User: The target is a long-chain-fatty-acid--CoA ligase from Pseudomonadota, possibly a single domain: MQNKIELDVIEPESVSSLHGLFVERVRRSPDLGAYRYFDAPRNEWQALTWAQMAEQTARWQAALIGERLNPGDRVGIMLRNCPQWIMFDQAALSLGLVVVPLYTVDRPDSVAYITQDSGMRVLLIETREQWQALRGVAGHMETVQRFVSLDTFADESEPRLTSASTWLPTQAALQPEPSCDVHALATIMYTSGTTGKPKGVMLSHRNILANARRAQDFRCPSR

The starting binder is a nanobody: EVQLQASGGGLVQPGGSLRLSCAASGIIFEILEMSWYRQAPGKQREVVATIDPRGGTNYQDSVEGRFTISRDMAKNTVYLQMNSLKPEDTAVYFCNARLPSSRLVGYWGQGTQVTVSS

Computed backbone of the complex, before any changes:
């Protein structure tokens, strides 16, 4: 039984953004395990350190910089729980982008609605199978300039689609976050809301940071 | 501030059932990913079941088919129905809430003891 864990808590008041919290954790604890994931080919749990997470986040940041987005632009994540979710999330937040989570169970027409309603510019997905489900509604996702898939594959009928393996640079240096207003929008969470149409719940960096003191448990991400 | 209050633990014989509850306050419940974790003596804390904001569920292999995670949006409460309990299910059970948009931010409730003994 784990009686008590002594956590090195970063005071939420000492940072002005969610990305600021990530950067400070990397500075304090670069060699500690940040995220664990199950490596099915090896049938074992693996871990990424905070330094490794920052290195990977830098690659995602560089790719997003190449999309020439503006602070306040929306990007979507439709992934299962995985380290790449956090890497893309942190890269987007570091650029002042607004993250819009989607879920693998979301129907294609709901995904299309959310992309239109949010004005989403980039959508990250996981698998070829997810893309096959979405391709029929891609014409309704006109604000999206780039679809990125973790799986490596091609679809000649959709020039906006690329694989992460092609989109990401081999390595990059993490660029500093511009000055951030803690009250700036960080994420839009879509809910079932009223009957038939998802509703966007807008959360600022401050809204999310308000809970961060008790949430800095770094032992194991959910699988 | 998010507060999680877990309850429903206890002593039960093998084959019995328990229902754990975790009431959440201080944030919009509908946007939370809710999970149950457990920790047996001398072991690491492990995820048992997860329910995402869309109601999608995932279970640890050892409990799938016996445990059911569910939620009541009106009561801001997540449940773990545990059926066909075994001695190896003995542990302190914890609820966890997190915002999917930032995996750095989550909150743990206090644990509730479940003991399955013959």
């Amino acid at each position: 039984m784990q009686n008590k864990i002594e956590l090195d808590v970063i005071e939420p008041e000492s940072v002005s953004s969610l990305h600021g919290l990530f950067v400070e954790r990397v500075r304090r604890s670069p060699d500690l395990g940040a995220y664990r994931y199950f490596d099915a080919p090896r049938n074992e749990w693996q871990a990424l350190t905070w330094a490794q997470m920052a290195e990977q986040t830098a690659r995602w940041q560089a790719a997003l910089i190449g999309e020439r987005l503006n602070p306040g632009d929306r990007v979507g994540i439709m992934l299962r729980n995985c380290p790449q979710w956090i890497m893309f999330d942190q890269a987007a937040l570091s650029l002042g982008l607004v993250v819009v989570p989607l879920y693998t169970v979301d129907r294609p027409d709901s995904v299309a609605y959310i992309t239109q309603d949010s004005g989403m510019r980039v959508l990250l997905i996981e698998t070829r199978e997810q893309w096959q489900a979405l391709r029929g509604v891609a014409g309704h996702m006109e604000t999206v300039q780039r679809f990125v898939s973790l799986d490596t594959f091609a679809d000649e009928s959709e020039p906006r689609l690329t694989s992460a393996s092609t989109w990401l640079p081999t390595q990059a240096a993490l660029q500093p976050e511009p000055s951030c207003d803690v009250h700036a929008l960080a994420t839009i969470m879509y809910t079932s809301g009223t009957t038939g149409k998802p509703k966007g719940v807008m959360l600022s960096h401050r809204n999310i940071l308000a809970n961060a003191r008790r949430a800095q448990d770094f032992r194991c991400p959910s699988r | 501030e998010v507060q999680l209050q877990a309850s429903g633990g206890g002593l039960v014989q093998p084959g019995g059932s328990l229902r754990l509850s975790c009431a959440a306050s201080g944030i919009i419940f509908e946007i939370l990913e809710m999970s149950w974790y457990r920790q047996a003596p001398g072991k690491q804390r492990e995820v048992v079941a997860t329910i995402d904001p869309r109601g999608g569920t995932n279970y640890q292999d050892s409990v799938e088919g016996r445990f059911t995670i569910s939620r009541d949006m009106a009561k801001n409460t997540v449940y773990l129905q545990m059926n066909s309990l075994k001695p190896e299910d003995t542990a302190v059970y914890f609820c966890n809430a997190r915002l999917p948009s930032s995996r750095l931010v989550g909150y743990w409730g206090q644990g509730t003891q479940v003991t399955v003994s013959s």

Where does it sit?

Expert: Its CDR1 and CDR2 loops lie by target Tyr103 and the strand around Thr191, while CDR3 reaches the helices bearing target Phe22, Ile86 and Ile208. All structures and outcomes here are computed, not measured. Numbering is sequential along each chain, and residues are the binder's unless marked as the target's.

User: What happens with Glu30Leu, Arg54Lys, Asn58Gln and Gly106Trp?

Expert: Glu30 and Arg54 hydrogen-bond to the target backbone, and Arg54 forms a salt bridge with target Asp106; the other two only graze the surface. This step is predicted to be very harmful. No reliable pose emerges, so contacts cannot explain why.

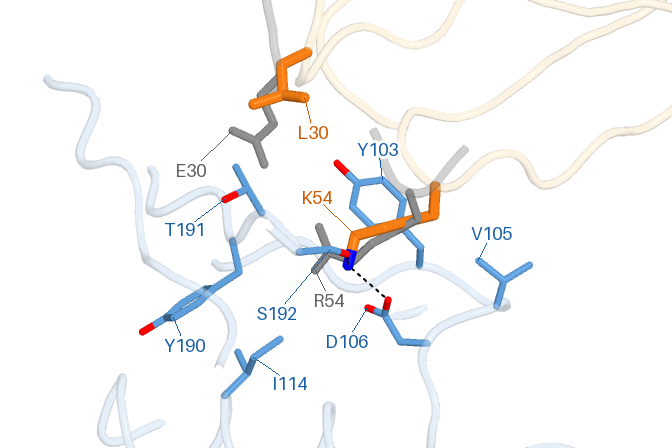
Arg54Lys and Glu30Leu, with old side chains gray and new ones orange, near target Asp106, Tyr190 and Ser192 in blue. Dashes in these pictures mark polar contacts in a single prediction; only those that persist from model to model count as bonds in the text.

User: What about Arg103Phe?

Expert: In CDR3, Arg103 hydrogen-bonds to target Asn81 and rests against target Ile86. The mutation is predicted to be helpful, giving a new lead. The pose shifts, and the ring settles among target Leu21, Phe22, Trp50, Ile86, Gln90 and Phe218. This largely hydrophobic pocket probably suits a nonpolar ring better than a charge.

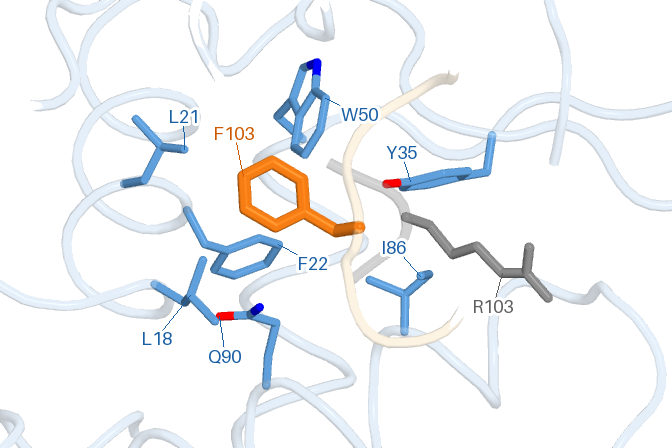
Arg103Phe with target Leu21, Phe22, Trp50 and Ile86.

User: And Pro100Met?

Expert: Pro100, also in CDR3, lies against target Tyr103 and Met189. Replacing it is predicted to be harmful. Methionine trades both for target Trp85, and may loosen the loop without adding a polar anchor.

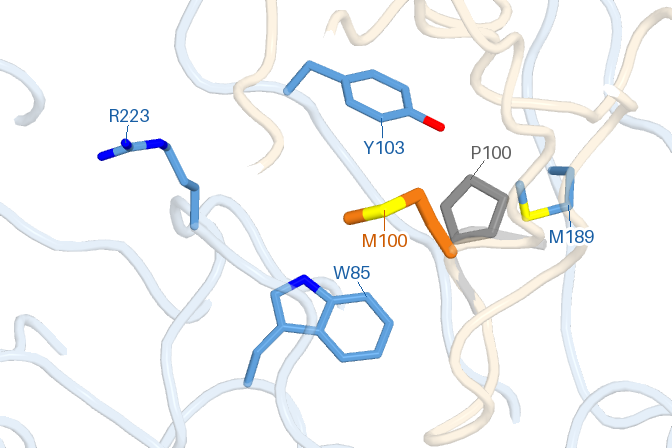
Pro100Met with target Trp85, Tyr103 and Met189.

User: How do Glu30Gln, Asn96Leu, Pro100Val and Val105Lys fare?

Expert: Glu30 pairs with target Lys199, Asn96 has no steady partner, Pro100 meets target Tyr103 and Met189, and Val105 lines target residues 215–218. Together the mutations are predicted to be harmful. The salt bridge disappears, Val100 loses target Met189, and Lys105 keeps its backbone hydrogen bond but packs only against target Phe218. Any of these losses could matter.

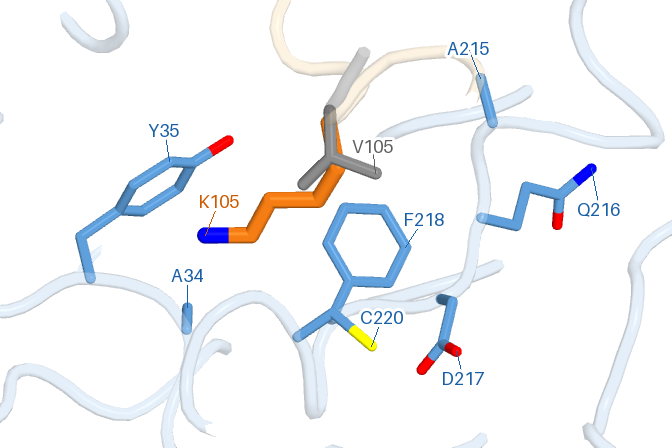
Val105Lys with target Ala215, Gln216, Asp217 and Phe218.

User: What of Pro100Val, Ser102Trp, Phe103Ser and Gly106Ser?

Expert: Pro100 has the same partners, Phe103 fills its pocket, and Ser102 and Gly106 make glancing contact. The combination is predicted to be very harmful. In a shifted pose, Trp102 reaches target Leu18 and Ile208, but Ser103 retains only target Ile86. Emptying the pocket is a plausible cause, though not isolated here.

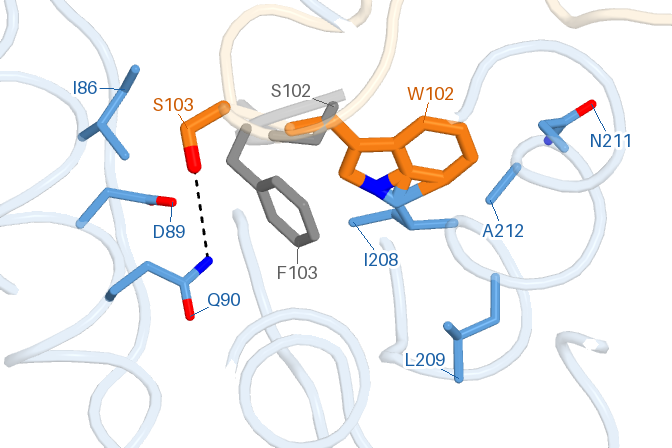
Phe103Ser and Ser102Trp with target Ile86, Gln90 and Ile208.

User: And Asn96Tyr, Ser101Leu, Phe103Tyr and Val105Phe?

Expert: Asn96 lacks a partner, Ser101 touches target Thr187, Phe103 occupies the pocket, and Val105 bonds to target Ala215, backbone to backbone. This set is predicted to be strongly harmful. Leu101 gains packing, but Phe105 loses the backbone bond, and the binder's Tyr103 lies against target Asn81, Trp85 and Ile86. Its hydroxyl may be awkward to bury in the pocket.

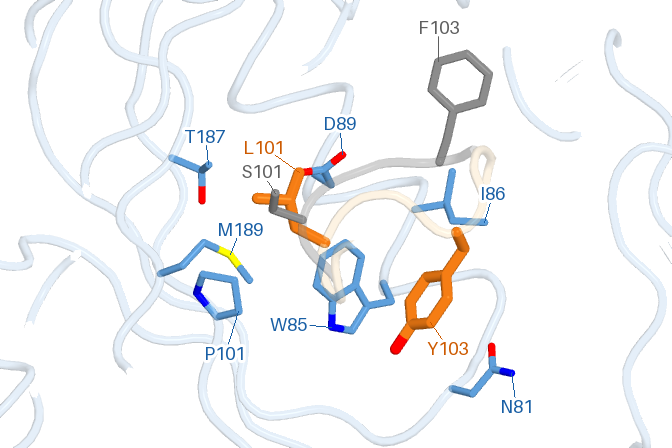
Phe103Tyr and Ser101Leu with target Asn81, Trp85, Ile86 and Thr187.

User: What does Phe103Pro do alone?

Expert: Phe103 touches the rings of target Phe22, Trp50 and Phe218, among others. Proline is predicted to be very harmful. It reaches only target Ile86, suggesting that filling the pocket matters, although proline could also distort the loop.

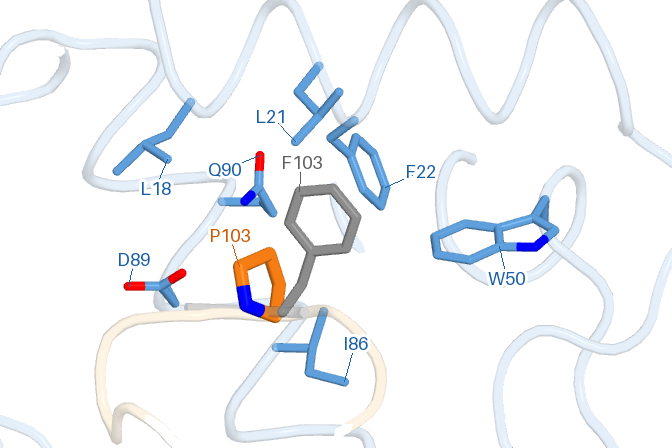
Phe103Pro with target Phe22, Trp50 and Ile86.

User: How about Pro100Arg?

Expert: Pro100 still rests on target Tyr103 and Met189. Arginine is predicted to be helpful and joins Phe103 in the current lead. As the pose shifts, it lies against target Trp85 and Tyr103 and hydrogen-bonds to target Asn81 and the Leu79 backbone. Its polar tip probably supplies anchoring that methionine cannot.

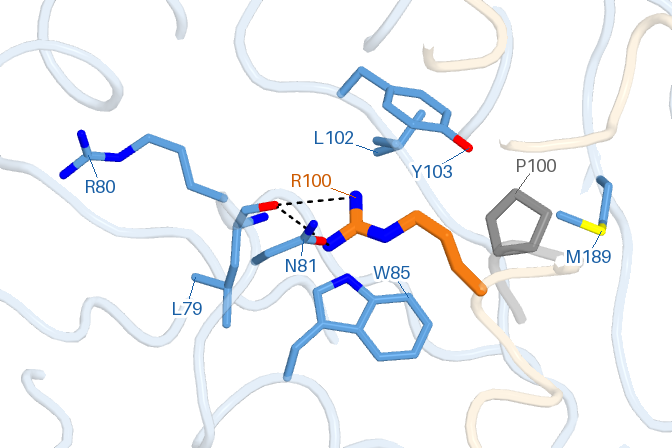
Pro100Arg with target Leu79, Asn81, Trp85 and Tyr103.

User: What follows from Asp52Leu, Pro53Leu, Gly56Ser and Ser101Ala?

Expert: In CDR2, Asp52 grazes target Tyr103, Pro53 leans on it, and Gly56 has no steady contact. Ser101 hydrogen-bonds to target Thr187. The step is predicted to be helpful, and all four mutations carry forward. With another pose shift, both leucines meet target Tyr103, Glu33 hydrogen-bonds to it, and Ala101 touches target Ile208. Better nonpolar packing may be responsible, but no single mutation can take the credit.

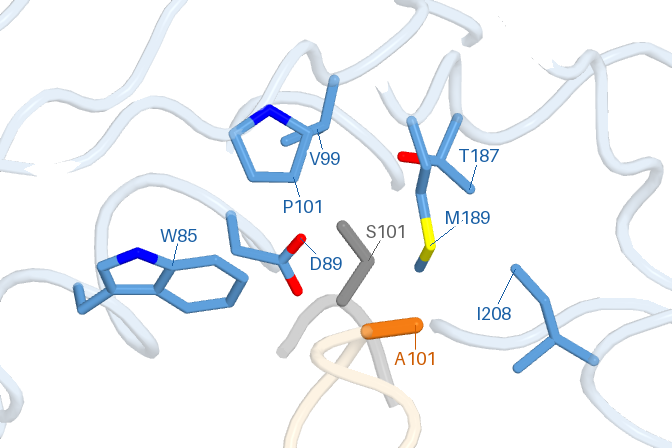
Ser101Ala with target Thr187, Met189 and Ile208.

User: And Gly106Leu?

Expert: The Gly106 backbone hydrogen-bonds to target Ser222. Leucine here is predicted to be harmful. It loses that bond and merely brushes target Arg214 and Pro221, so glycine may allow a closer backbone approach.

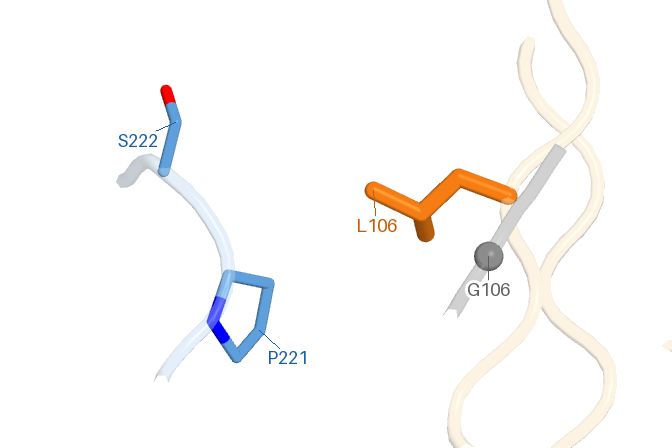
Gly106Leu with target Pro221 and Ser222.

User: What about Leu52Pro, Arg54Ile, Ser56Asp and Arg98Ile?

Expert: Leu52 touches target Tyr103, Arg54 bonds to target Asp106 and Tyr190, Ser56 skims target Val105, and Arg98 hydrogen-bonds to target Asn81. These changes are predicted to be harmful. Pro52 and Ile54 retain some packing, but both arginines' polar bonds vanish, which likely contributes.

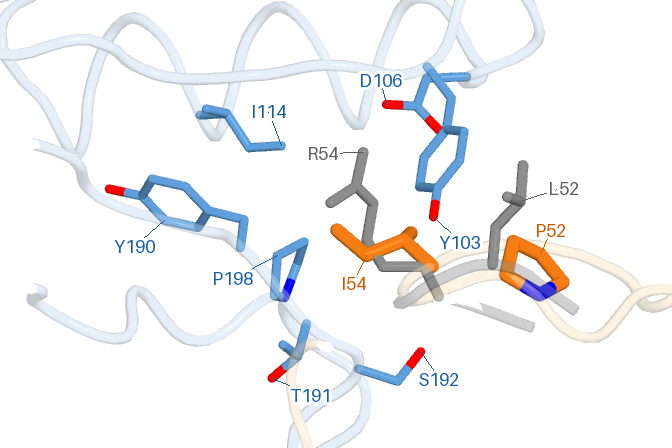
Arg54Ile and Leu52Pro with target Tyr103, Asp106 and Tyr190.

User: How does Leu53Met fare?

Expert: Leu53 sits against target Tyr103. The swap is predicted to be harmful, even though methionine adds a backbone hydrogen bond there and reaches target Met189, Tyr190 and Thr191. Arg100 and Val105 lose some interactions, but the contacts offer no clear explanation.

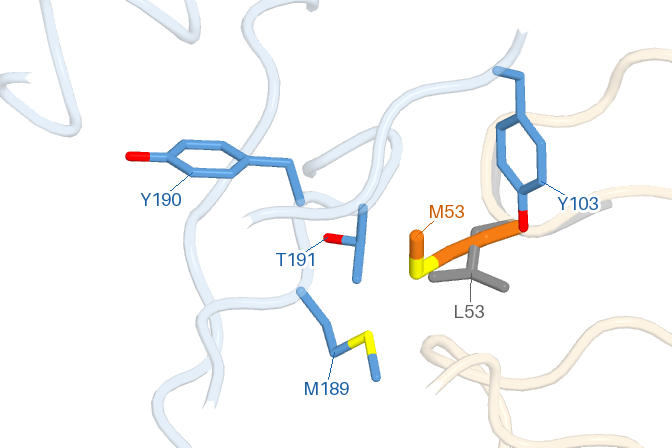
Leu53Met with target Tyr103, Met189, Tyr190 and Thr191.

User: And Leu53Met together with Ile27Met, Leu104Asp and Tyr107Phe?

Expert: Leu53 meets target Tyr103, Ile27 touches target Asn211, Leu104 covers target Ala212 and Ala215, and Tyr107 hydrogen-bonds to the target Asn211 backbone. This group is predicted to be harmful. Met27 and Asp104 keep little contact, and Phe107 lacks the hydrogen bond. A charge beside the alanines may also be unfavorable.

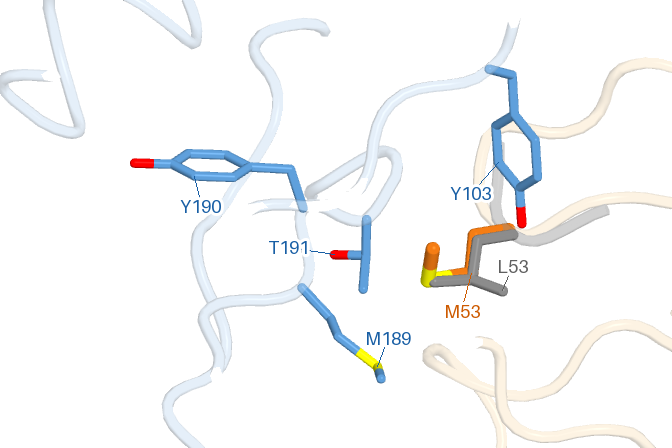
Leu53Met beside target Tyr103 and Met189.

User: What happens with Glu33Asp, Arg100Tyr, Ser102Thr and Phe103Tyr?

Expert: Glu33 hydrogen-bonds to target Tyr103, Arg100 to the backbone of target Leu79 and Leu102, and Ser102 to target Gln90; Phe103 fills the pocket. The step is predicted to be severely harmful. Asp33 and Tyr100 still form hydrogen bonds, but Thr102 does not. The binder's Tyr103 bonds to target Gln90 while losing most pocket contacts, again hinting that a hydroxyl fits poorly.

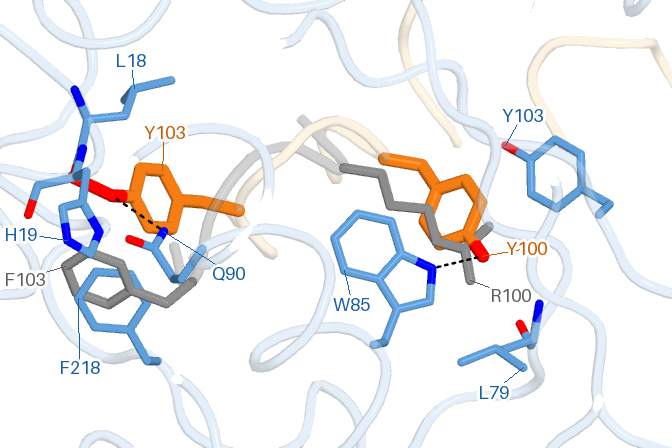
Phe103Tyr and Arg100Tyr with target Leu79, Trp85, Gln90 and Phe218.

User: What does Val105Thr do?

Expert: Val105 runs along target residues 215–218, with a backbone bond to target Ala215. Threonine is predicted to be harmless but about neutral, so the current lead keeps valine. The backbone bond survives, and new hydrogen bonds to that loop seem to offset reduced packing.

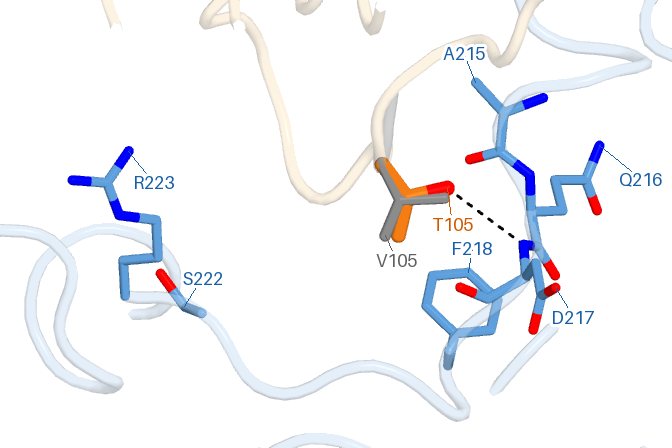
Val105Thr with target Ala215, Gln216, Asp217 and Phe218.

User: How about Ile27Val, Glu30Leu, Leu52Asp and Tyr107Asp?

Expert: Ile27 and Tyr107 both contact target Asn211, Glu30 touches target Thr191, and Leu52 meets target Tyr103. Changing them together is predicted to be very harmful. Without a dependable pose, the cause remains unresolved.

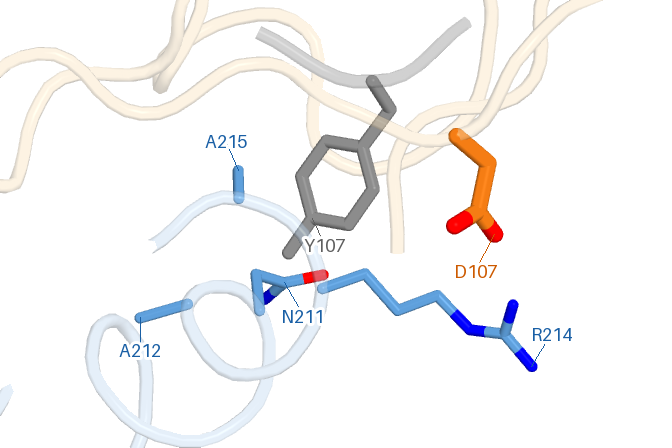
Tyr107Asp with target Asn211, Arg214 and Ala215.

User: And Ile27Thr?

Expert: Ile27, in CDR1, rests on target Asn211. This mutation is predicted to be harmful. Threonine makes no lasting contact, and Phe103 and Val105 lose some packing. Isoleucine's nonpolar shape may help steady this edge.

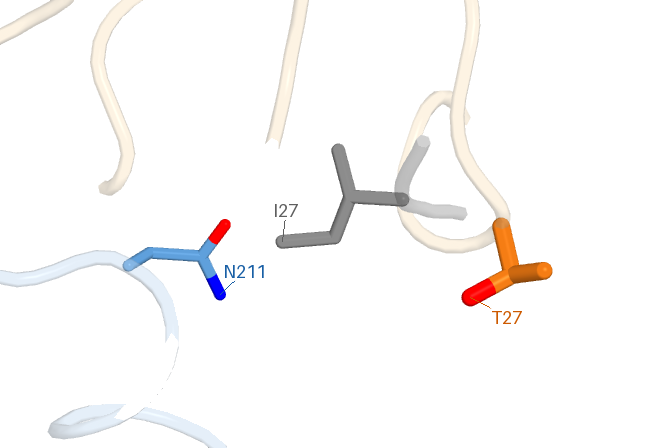
Ile27Thr with target Asn211.

User: Which design comes out best overall?

Expert: The current lead, carrying Asp52Leu, Pro53Leu, Gly56Ser, Pro100Arg, Ser101Ala and Arg103Phe, is predicted to be far better than the start, with a confidently modelled interface: EVQLQASGGGLVQPGGSLRLSCAASGIIFEILEMSWYRQAPGKQREVVATILLRGSTNYQDSVEGRFTISRDMAKNTVYLQMNSLKPEDTAVYFCNARLRASFLVGYWGQGTQVTVSS

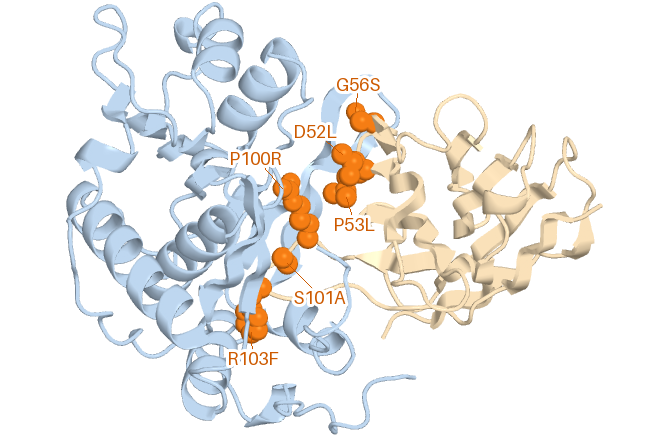
The final complex, with the target pale blue, the binder pale orange and the mutated side chains as orange spheres.

User: What does this target want from a binder?

Expert: The predictions most clearly favor two CDR3 anchors: phenylalanine at 103, in the pocket of target Phe22, Trp50 and Phe218, and arginine at 100, lying against aromatic rings while bonding to the target backbone. They also favor isoleucine at 27, glycine at 106, and valine or the similarly shaped threonine at 105.

Less certainly, because the evidence comes from grouped mutations, they favor leucines at 52 and 53 against target Tyr103, alanine at 101, leucine at 104, and the polar bonds of Arg54, Arg98 and Tyr107.

They disfavor proline, and probably polar side chains, at 103, as well as methionine at 53 or 100, threonine at 27 and bulk at 106. Extra contacts at one position do not ensure better predicted binding, so check that the CDR3 anchors stay in place.